Substitutions in a nanobody against a KTSC domain

The site on this KTSC domain-containing protein, from the Rhizobium/Agrobacterium group, posed a mixed chemical problem. It combined a strand near the N-terminus, an adjacent helix and the loops at their ends, with nonpolar side chains lying among charges of both signs. A binder had to cover the greasy parts without stranding a charge or a backbone polar group away from water.

The target sequence: MTIRVELRSKLVEAASYEDAAQLMRVYLTNGQMRDYVEVPRTVFEQLVGARSAGHYFMEHIRGRFRHPD

The starting nanobody (VHH): QVQLVESGGGSVQAGGSLRLSCAASGSISSFNAMAWFRQAPGKGREGVAVIGYRKAYNDAVKGRFTISQDNAKNTLYLQMNSLKPEDTAMYYCAATSQDPNSVLSLFLGNGDYWGQGTQVTVSS

In silico complex, binder last:
């Protein structure tokens, strides 16, 4: 099951997470989607709880996790 | 004691719309999150939508369902558009007053209060 959370920041519109696969998809406000693998649920939880989801994405996710093969 | 009572279920043809309501006996502003769950025959109960600090949805209902609440009426809503036969299920209201990350916790089934459910049937 995949959960999709509305973030509505300037950079990140939404993110989704499939816990069993540790797969996160980030939906950017420019319409791009970026997939990340081996993302611990705690990282997704921190993104969802962040005061600035865009800042959290830039600092802790982009360039920090692999894309799917 | 908090009681949650769902209403608005029924039968509808595919492509139709329904709006579910969940009336609470206590103030809904005291909850950190509220949610809708559903259970189809022969399947496990699954989260549909949660509202709290943020909104979250099961990806299967993305763009078709909208969760909302009206604090003045002490009521949680689920607007269901573009209904499909696979949406047929018993729909439950749930709530939690626990911890700041309650949106994800509730979505995974960790609710403190549960309603009795309202049936939604979508025919092709």
């Amino acid at each position: 099951m995949t959960i999709r959370v509305e973030l509505r920041s300037k950079l990140v519109e939404a993110a989704s997470y499939e816990d069993a696969a540790q797969l996160m998809r980030v939906y950017l406000t420019n319409g791009q989607m970026r997939d990340y693998v081996e993302v611990p649920r705690t990282v997704f939880e921190q993104l969802v709880g962040a005061r600035s989801a865009g800042h959290y994405f830039m600092e802790h996710i982009r360039g920090r996790f692999r894309h799917p093969d | 004691q908090v009681q949650l009572v769902e209403s608005g279920g029924g039968s509808v043809q595919a492509g139709g719309s329904l709006r579910l309501s969940c009336a609470a006996s206590g103030s809904i502003s005291s909850f950190n999150a509220m949610a809708w769950f559903r259970q189809a025959p022969g399947k496990g109960r699954e989260g549909v939508a949660v509202i709290g600090y943020r909104k979250a949805y099961n990806d299967a209902v993305k763009g078709r369902f909208t969760i909302s609440q009206d604090n003045a009426k002490n009521t949680l809503y689920l607007q269901m558009n573009s209904l499909k036969p696979e949406d047929t299920a018993m729909y439950y209201c749930a709530a939690t007053s626990q911890d700041p990350n309650s949106v994800l916790s509730l979505f995974l089934g960790n609710g403190d209060y549960w309603g009795q459910g309202t049936q939604v049937t979508v025919s092709s």

All structures and binding outcomes here came from computation, and none was measured at the bench. Residues are numbered sequentially along each chain, not by an antibody scheme. In the starting model, the nanobody's CDR2 ran alongside the target strand while CDR3 reached toward the helix. Each variant was made from the working design, the best so far, and compared with it.

Variant 1. Alanine 56 to valine altered a CDR2 residue that rested against the target's Ile3 and Val5. Predicted binding was essentially unchanged, and the starting sequence remained the working design. Val56 touched Val5 but no longer Ile3. The position apparently had room for a branched nonpolar side chain, although the extra carbons reached nothing new.

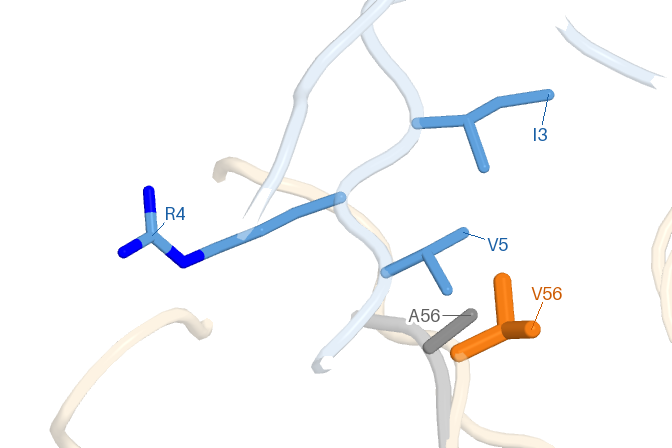
Alanine 56 to valine beside target Ile3, Arg4 and Val5, with the old side chain in gray, the new one in orange and the target's residues in blue. Here and below, any dashes link polar atoms that lie close in one sampled model; some don't hold up in repeat predictions, and the text doesn't count them.

Variant 2. Leucine 108 to aspartate, in CDR3, replaced a side chain that only grazed Arg41 of the target helix. The variant was a better predicted binder and became the working design. Asp108 formed a salt bridge with Arg41. Leucine had little to offer a guanidinium group, so the gain probably came from turning a marginal contact into a pair of opposite charges.

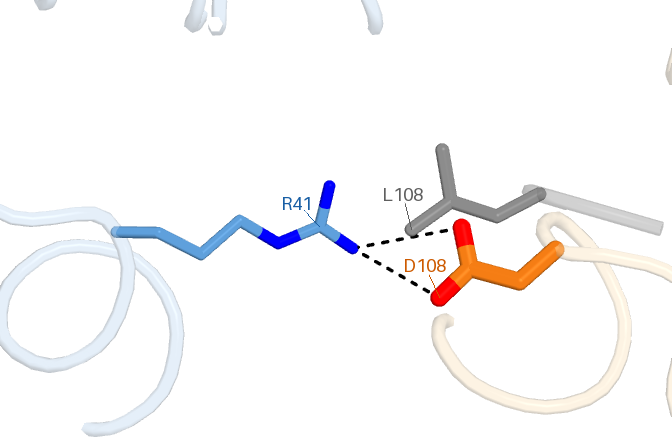
Leucine 108 to aspartate, shown with target Arg41.

Variant 3. Lysine 55 to asparagine was combined with leucine 104 to tryptophan. In CDR2, Lys55 lay against the target's Glu6 and shared a backbone hydrogen bond with it; in CDR3, Leu104 sat on the helix at Phe44, Glu45 and Val48. The pair was predicted to destabilize the complex and was dropped. Asn55 kept the backbone bond but lost the packing against Glu6. Trp104 held Phe44 and Glu45, gave up Val48 and spread to Ile3, Tyr17 and Arg41, while the binder's Tyr53 gained a hydrogen bond to the backbone of target Ala50. Wider contact did not mean a better fit. The indole may have been too bulky, or the lost positive charge near Glu6 may have mattered.

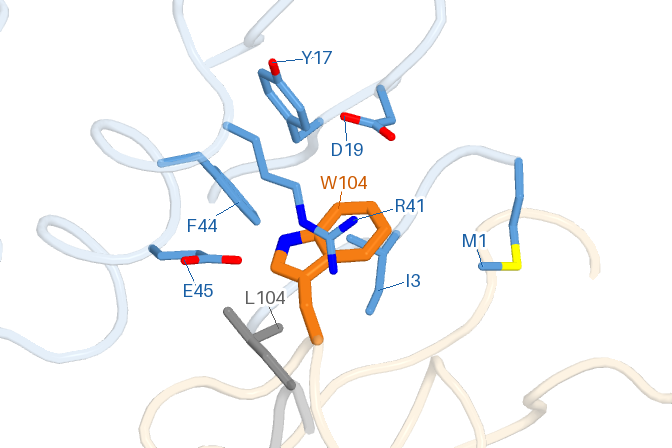
Leucine 104 to tryptophan among target Ile3, Tyr17, Arg41, Phe44 and Glu45.

Variant 4. Phenylalanine 107 to leucine changed a CDR3 residue that covered the target's Met1 and Ile3. The complex was predicted to be about as stable as before, so Phe107 stayed. Leu107 reached only Ile3. Elsewhere, the binder's Tyr57 came to touch Glu6, and its Ala56 lost Ile3. A smaller hydrophobe seemed sufficient, suggesting that neither the aromatic ring nor its contact with Met1 was essential.

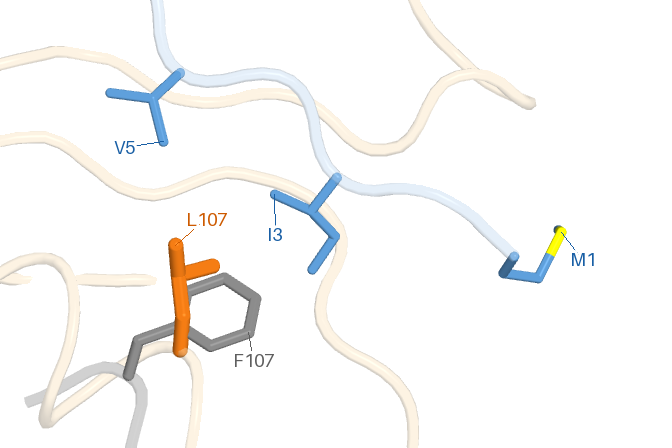
Phenylalanine 107 to leucine near target Met1, Ile3 and Val5.

Variant 5. Two CDR2 substitutions came together, lysine 55 to arginine and aspartate 59 to alanine. The old residues lay against the target's Glu6 and Thr2, respectively, each also bonded backbone to backbone with its partner. This variant was predicted to stabilize the complex, and both substitutions entered the working design. The earlier contacts survived, and Arg55 added a salt bridge with Glu6, though it also approached the like-charged target Arg8. The bridge was a plausible source of the gain, but this comparison alone could not exclude a contribution from Ala59.

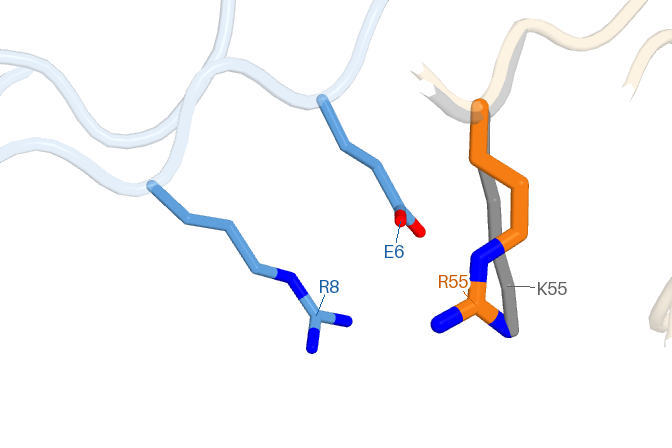
Lysine 55 to arginine, shown with target Glu6 and Arg8.

Variant 6. Alanine 59 to aspartate restored the original residue where alanine had touched target Thr2 and hydrogen-bonded to its backbone. The result was neither a better nor a poorer predicted binder, and Ala59 was retained. Asp59 made the same contacts, as expected if the main chain did most of the work. Because this variant still carried Arg55, it pointed to the arginine as the useful half of the previous pair.

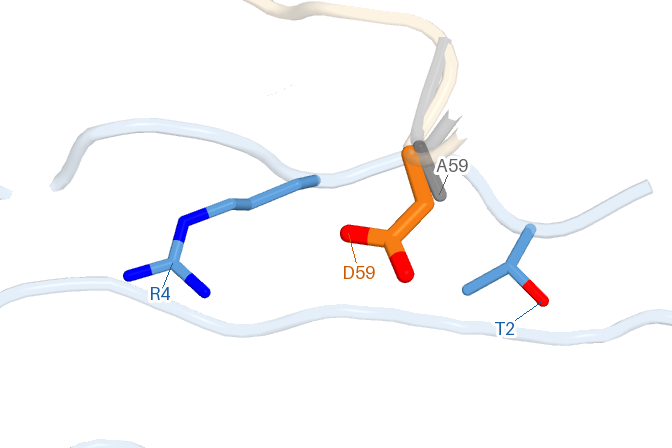
Alanine 59 to aspartate beside target Thr2 and Arg4.

Variant 7. Tyrosine 53 to glycine removed a CDR2 ring that brushed the target from Val48 through Arg51, where the helix gave way to a loop. Predicted stability hardly moved, and the working design kept its tyrosine. Gly53 had no persistent contact with the target, while the neighboring Arg54 picked up packing against target Val48. The ring's glancing contacts appeared to be worth little, or were easily compensated.

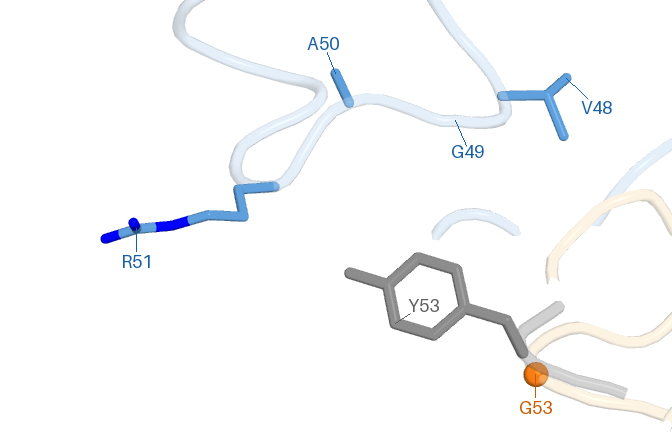
Tyrosine 53 to glycine near target Val48, Gly49, Ala50 and Arg51.

Variant 8. Tyrosine 57 to threonine accompanied phenylalanine 107 to methionine. Tyr57 had joined the target's Arg4 through a backbone hydrogen bond, and Phe107 had covered Met1 and Ile3. As a predicted binder the variant was level with the working design, and it was not adopted. Thr57 preserved the backbone bond, and Met107 touched Ile3 alone. The binder's Asn101 gained a hydrogen bond to the backbone of Glu45, while its Ala56 lost Ile3 and Val5. Both positions seemed tolerant, although opposing effects could have cancelled.

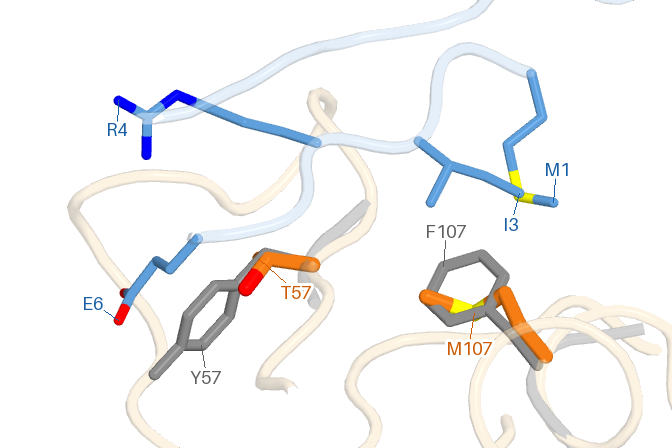
Tyrosine 57 to threonine and phenylalanine 107 to methionine, with target Met1, Ile3, Arg4 and Glu6.

Variant 9. Arginine 54 to proline was paired with asparagine 101 to threonine. Arg54 lay against the target's Val5 and Leu7 and hydrogen-bonded to the backbone of Leu7, Val48 and Ala50, whereas Asn101, in CDR3, had no lasting contact. The variant was a far poorer predicted binder and was discarded. Pro54 retained only Val5, and Thr101 remained off the target. The binder's Arg55 lost its packing and salt bridge with Glu6, and Leu104 traded Val48 for Ile3. Arginine can donate hydrogen bonds to several backbone carbonyls at once, whereas proline donates none and constrains the chain. That made position 54 the likelier cause, though it was not tested alone.

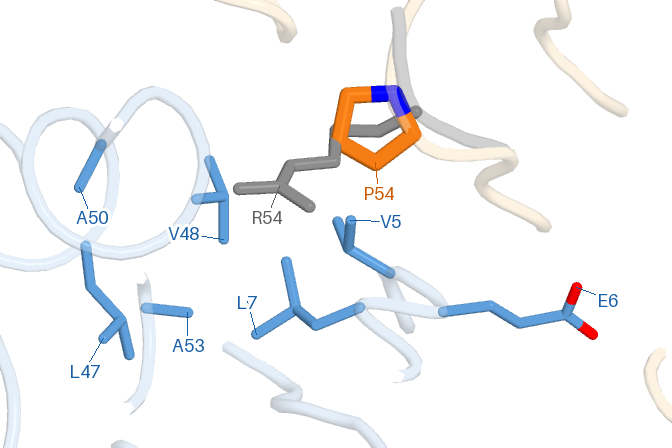
Arginine 54 to proline among target Val5, Leu7, Val48 and Ala50.

Variant 10. Alanine 56 to leucine was made together with alanine 59 to aspartate. Ala56 had touched the target's Ile3 and Val5, and Ala59 had paired with Thr2. No clear stabilization or destabilization was predicted, leaving the working design as it was. Both new residues kept those contacts. The binder's Tyr53 also bonded to the backbone of Ala50, and Arg54 reached Val48. Like valine before it, leucine apparently fitted this nonpolar patch without an evident advantage.

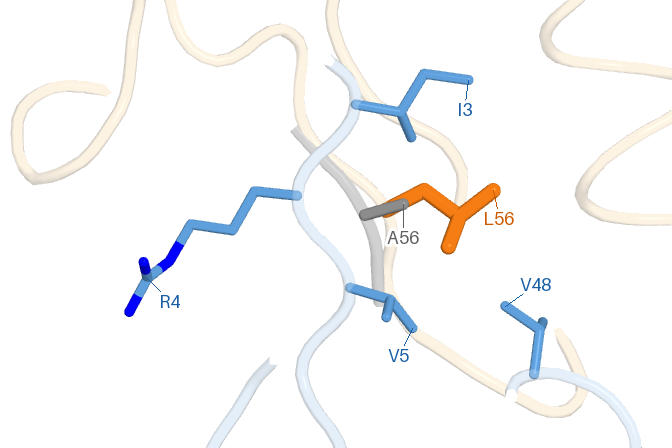
Alanine 56 to leucine beside target Ile3, Arg4, Val5 and Val48.

Variant 11. Alanine 56 to leucine was next combined with tyrosine 57 to threonine, replacing the residue over the target's Ile3 and Val5 and the one bonded to the backbone of Arg4. Together they gave a better predicted binder, which became the working design. Leu56 touched only Val5, Thr57 kept the backbone bond, and the binder's Arg54 gained contact with Val48. These contacts did not readily explain the improvement. Threonine's preference for extended strands may have helped seat the leucine, but each substitution had appeared earlier in a neutral pair, and neither could be credited alone.

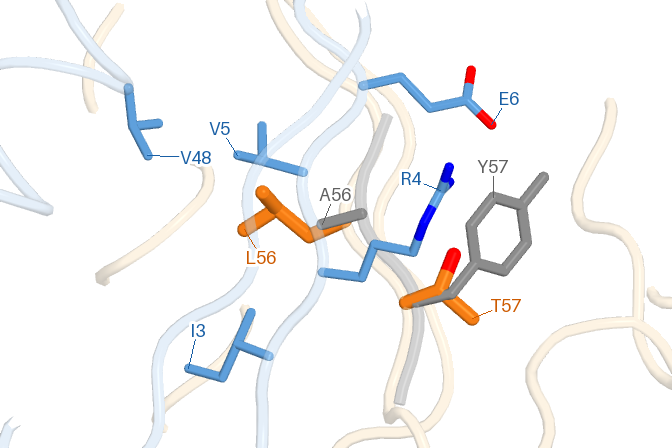
Alanine 56 to leucine and tyrosine 57 to threonine along target Ile3, Arg4, Val5 and Glu6.

Variant 12. Leucine 56 to serine and aspartate 108 to serine replaced the side chain resting on target Val5 and the one bridging to target Arg41. Severe destabilization of the complex was predicted, and neither was kept. The binder could no longer be placed reliably, so no new contacts could be read. Losing a hydrophobic contact in CDR2 and a charge pair in CDR3 plausibly weakened both sides of the interface, in unknown proportions.

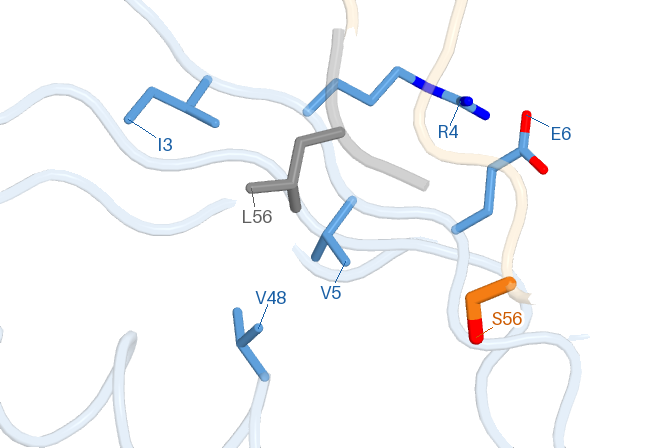
Leucine 56 to serine, laid onto the working design's pose near target Ile3, Val5 and Val48.

Variant 13. Asparagine 58 to valine came with leucine 104 to isoleucine. Asn58, in CDR2, had touched the target's Met1, and Leu104 had covered Phe44, Glu45 and Val48. This was a much poorer predicted binder, and it was set aside. Val58 still touched Met1, but Ile104 lost Phe44, and the binder's Asp108 came close to the like-charged Glu45. Isoleucine branches nearer the backbone than leucine and may have fitted the helix less well, shifting CDR3. A cost from Val58 could not be ruled out.

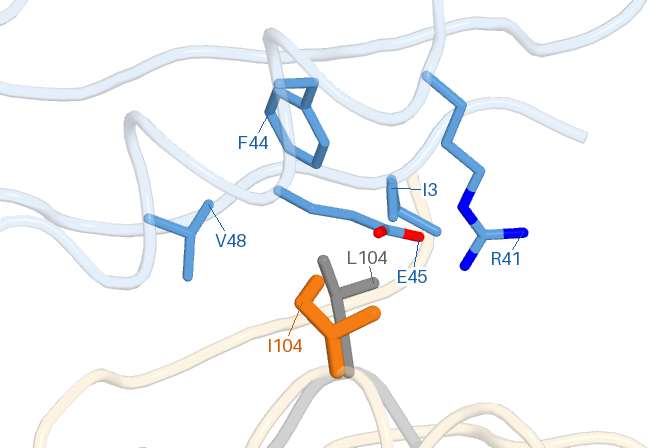
Leucine 104 to isoleucine among target Arg41, Phe44, Glu45 and Val48.

Variant 14. Alanine 59 to aspartate, at the residue paired with target Thr2, was tried in the background containing Leu56 and Thr57. It left the predicted stability about the same, and alanine stayed. Asp59 preserved both the packing and the backbone bond, again suggesting that this contact depended little on the side chain.

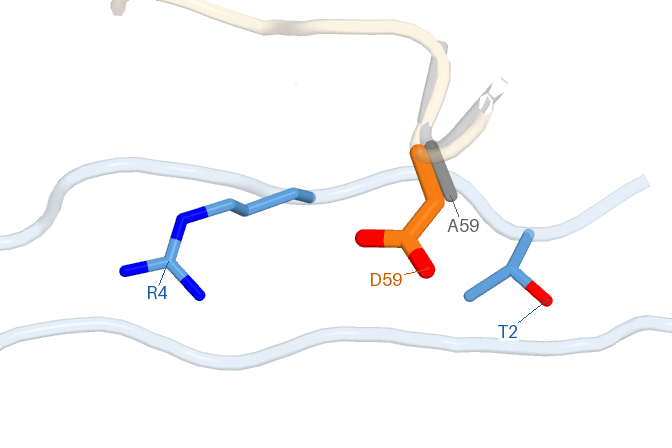
Alanine 59 to aspartate, shown with target Thr2 and Arg4.

Variant 15. Arginine 54 to valine was joined by leucine 104 to serine. Arg54 had touched the target's Val5, Leu7 and Val48 and bonded to the backbone of Val48 and Ala50; Leu104 had covered Phe44, Glu45 and Val48. The substitutions were predicted to destabilize the complex greatly and were not carried forward. No dependable binding geometry emerged. Valine could not supply arginine's hydrogen bonds, and serine offered little nonpolar surface to the helix, so either or both could have been responsible.

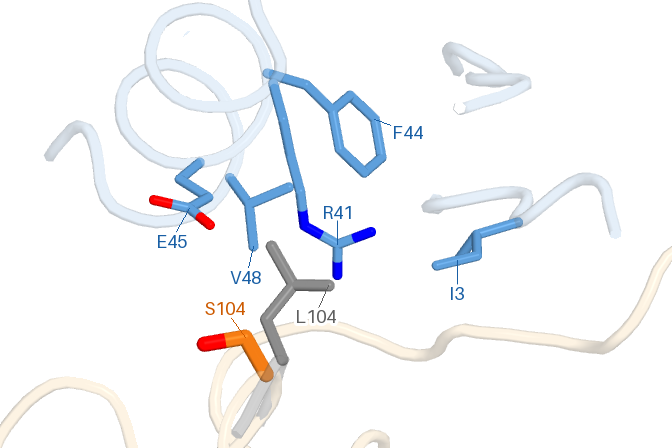
Leucine 104 to serine, laid onto the working design's pose near target Phe44, Glu45 and Val48.

Variant 16. Leucine 56 to aspartate changed only the side chain lying against target Val5. A far poorer predicted binder resulted, and Leu56 was retained. The model gave no trustworthy arrangement of the complex. Since alanine, valine and leucine had all been accommodated, size was an unlikely explanation. More probably, the carboxylate would have had to shed water against a nonpolar patch without a compensating partner.

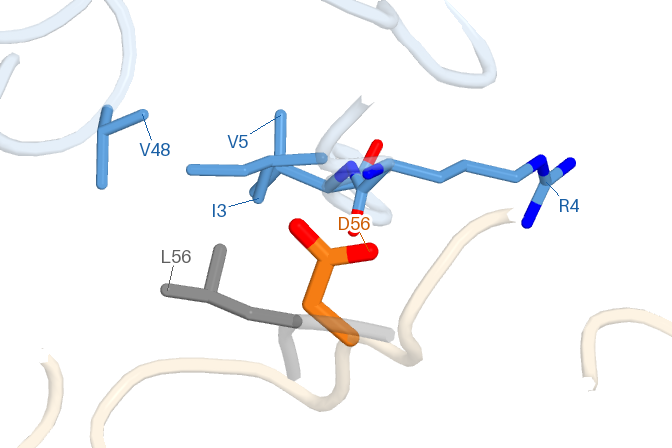
Leucine 56 to aspartate, laid onto the working design's pose beside target Ile3, Arg4, Val5 and Val48.

The best design overall was variant 11, a far better predicted binder than the start, with a confidently modelled interface. It carried lysine 55 to arginine, alanine 56 to leucine, tyrosine 57 to threonine, aspartate 59 to alanine and leucine 108 to aspartate.

Its sequence: QVQLVESGGGSVQAGGSLRLSCAASGSISSFNAMAWFRQAPGKGREGVAVIGYRRLTNAAVKGRFTISQDNAKNTLYLQMNSLKPEDTAMYYCAATSQDPNSVLSLFDGNGDYWGQGTQVTVSS

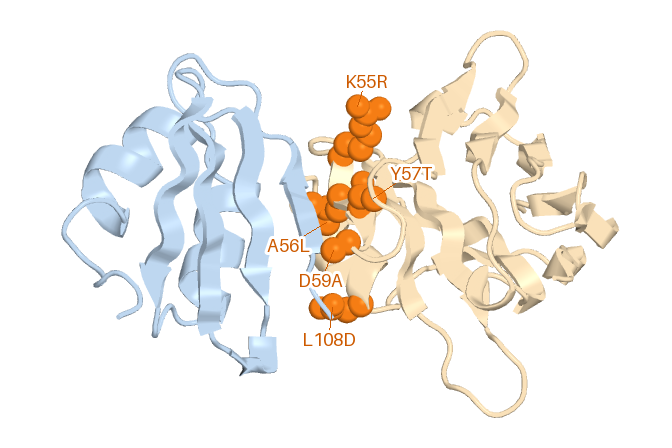
The final complex, with the target in pale blue, the binder in pale orange and the side chains that differ from the start as orange spheres.

Against this target, the predictions favored a CDR2 paired along the strand, with binder positions 55, 57 and 59 bonded backbone to backbone with Glu6, Arg4 and Thr2. Position 56 needed a nonpolar side chain over Val5, best as leucine alongside Thr57. Arginine was preferred at 55, beside Glu6, although its salt bridge was not evident in the final model. In CDR3, aspartate at 108 complemented the target's Arg41.

The predictions also favored keeping Arg54, which bonded to the target backbone at the end of the helix, and Leu104, which covered Phe44, Glu45 and Val48. Every replacement of either fared worse, though always with a second substitution present. There was more freedom at 53, at 59 and, among the hydrophobes tried, at 107. The clearest thing to avoid was a negative charge at 56; removing the hydrogen-bond donors at 54, changing the size or branching of 104, and placing serine at both 56 and 108 also accompanied predicted losses.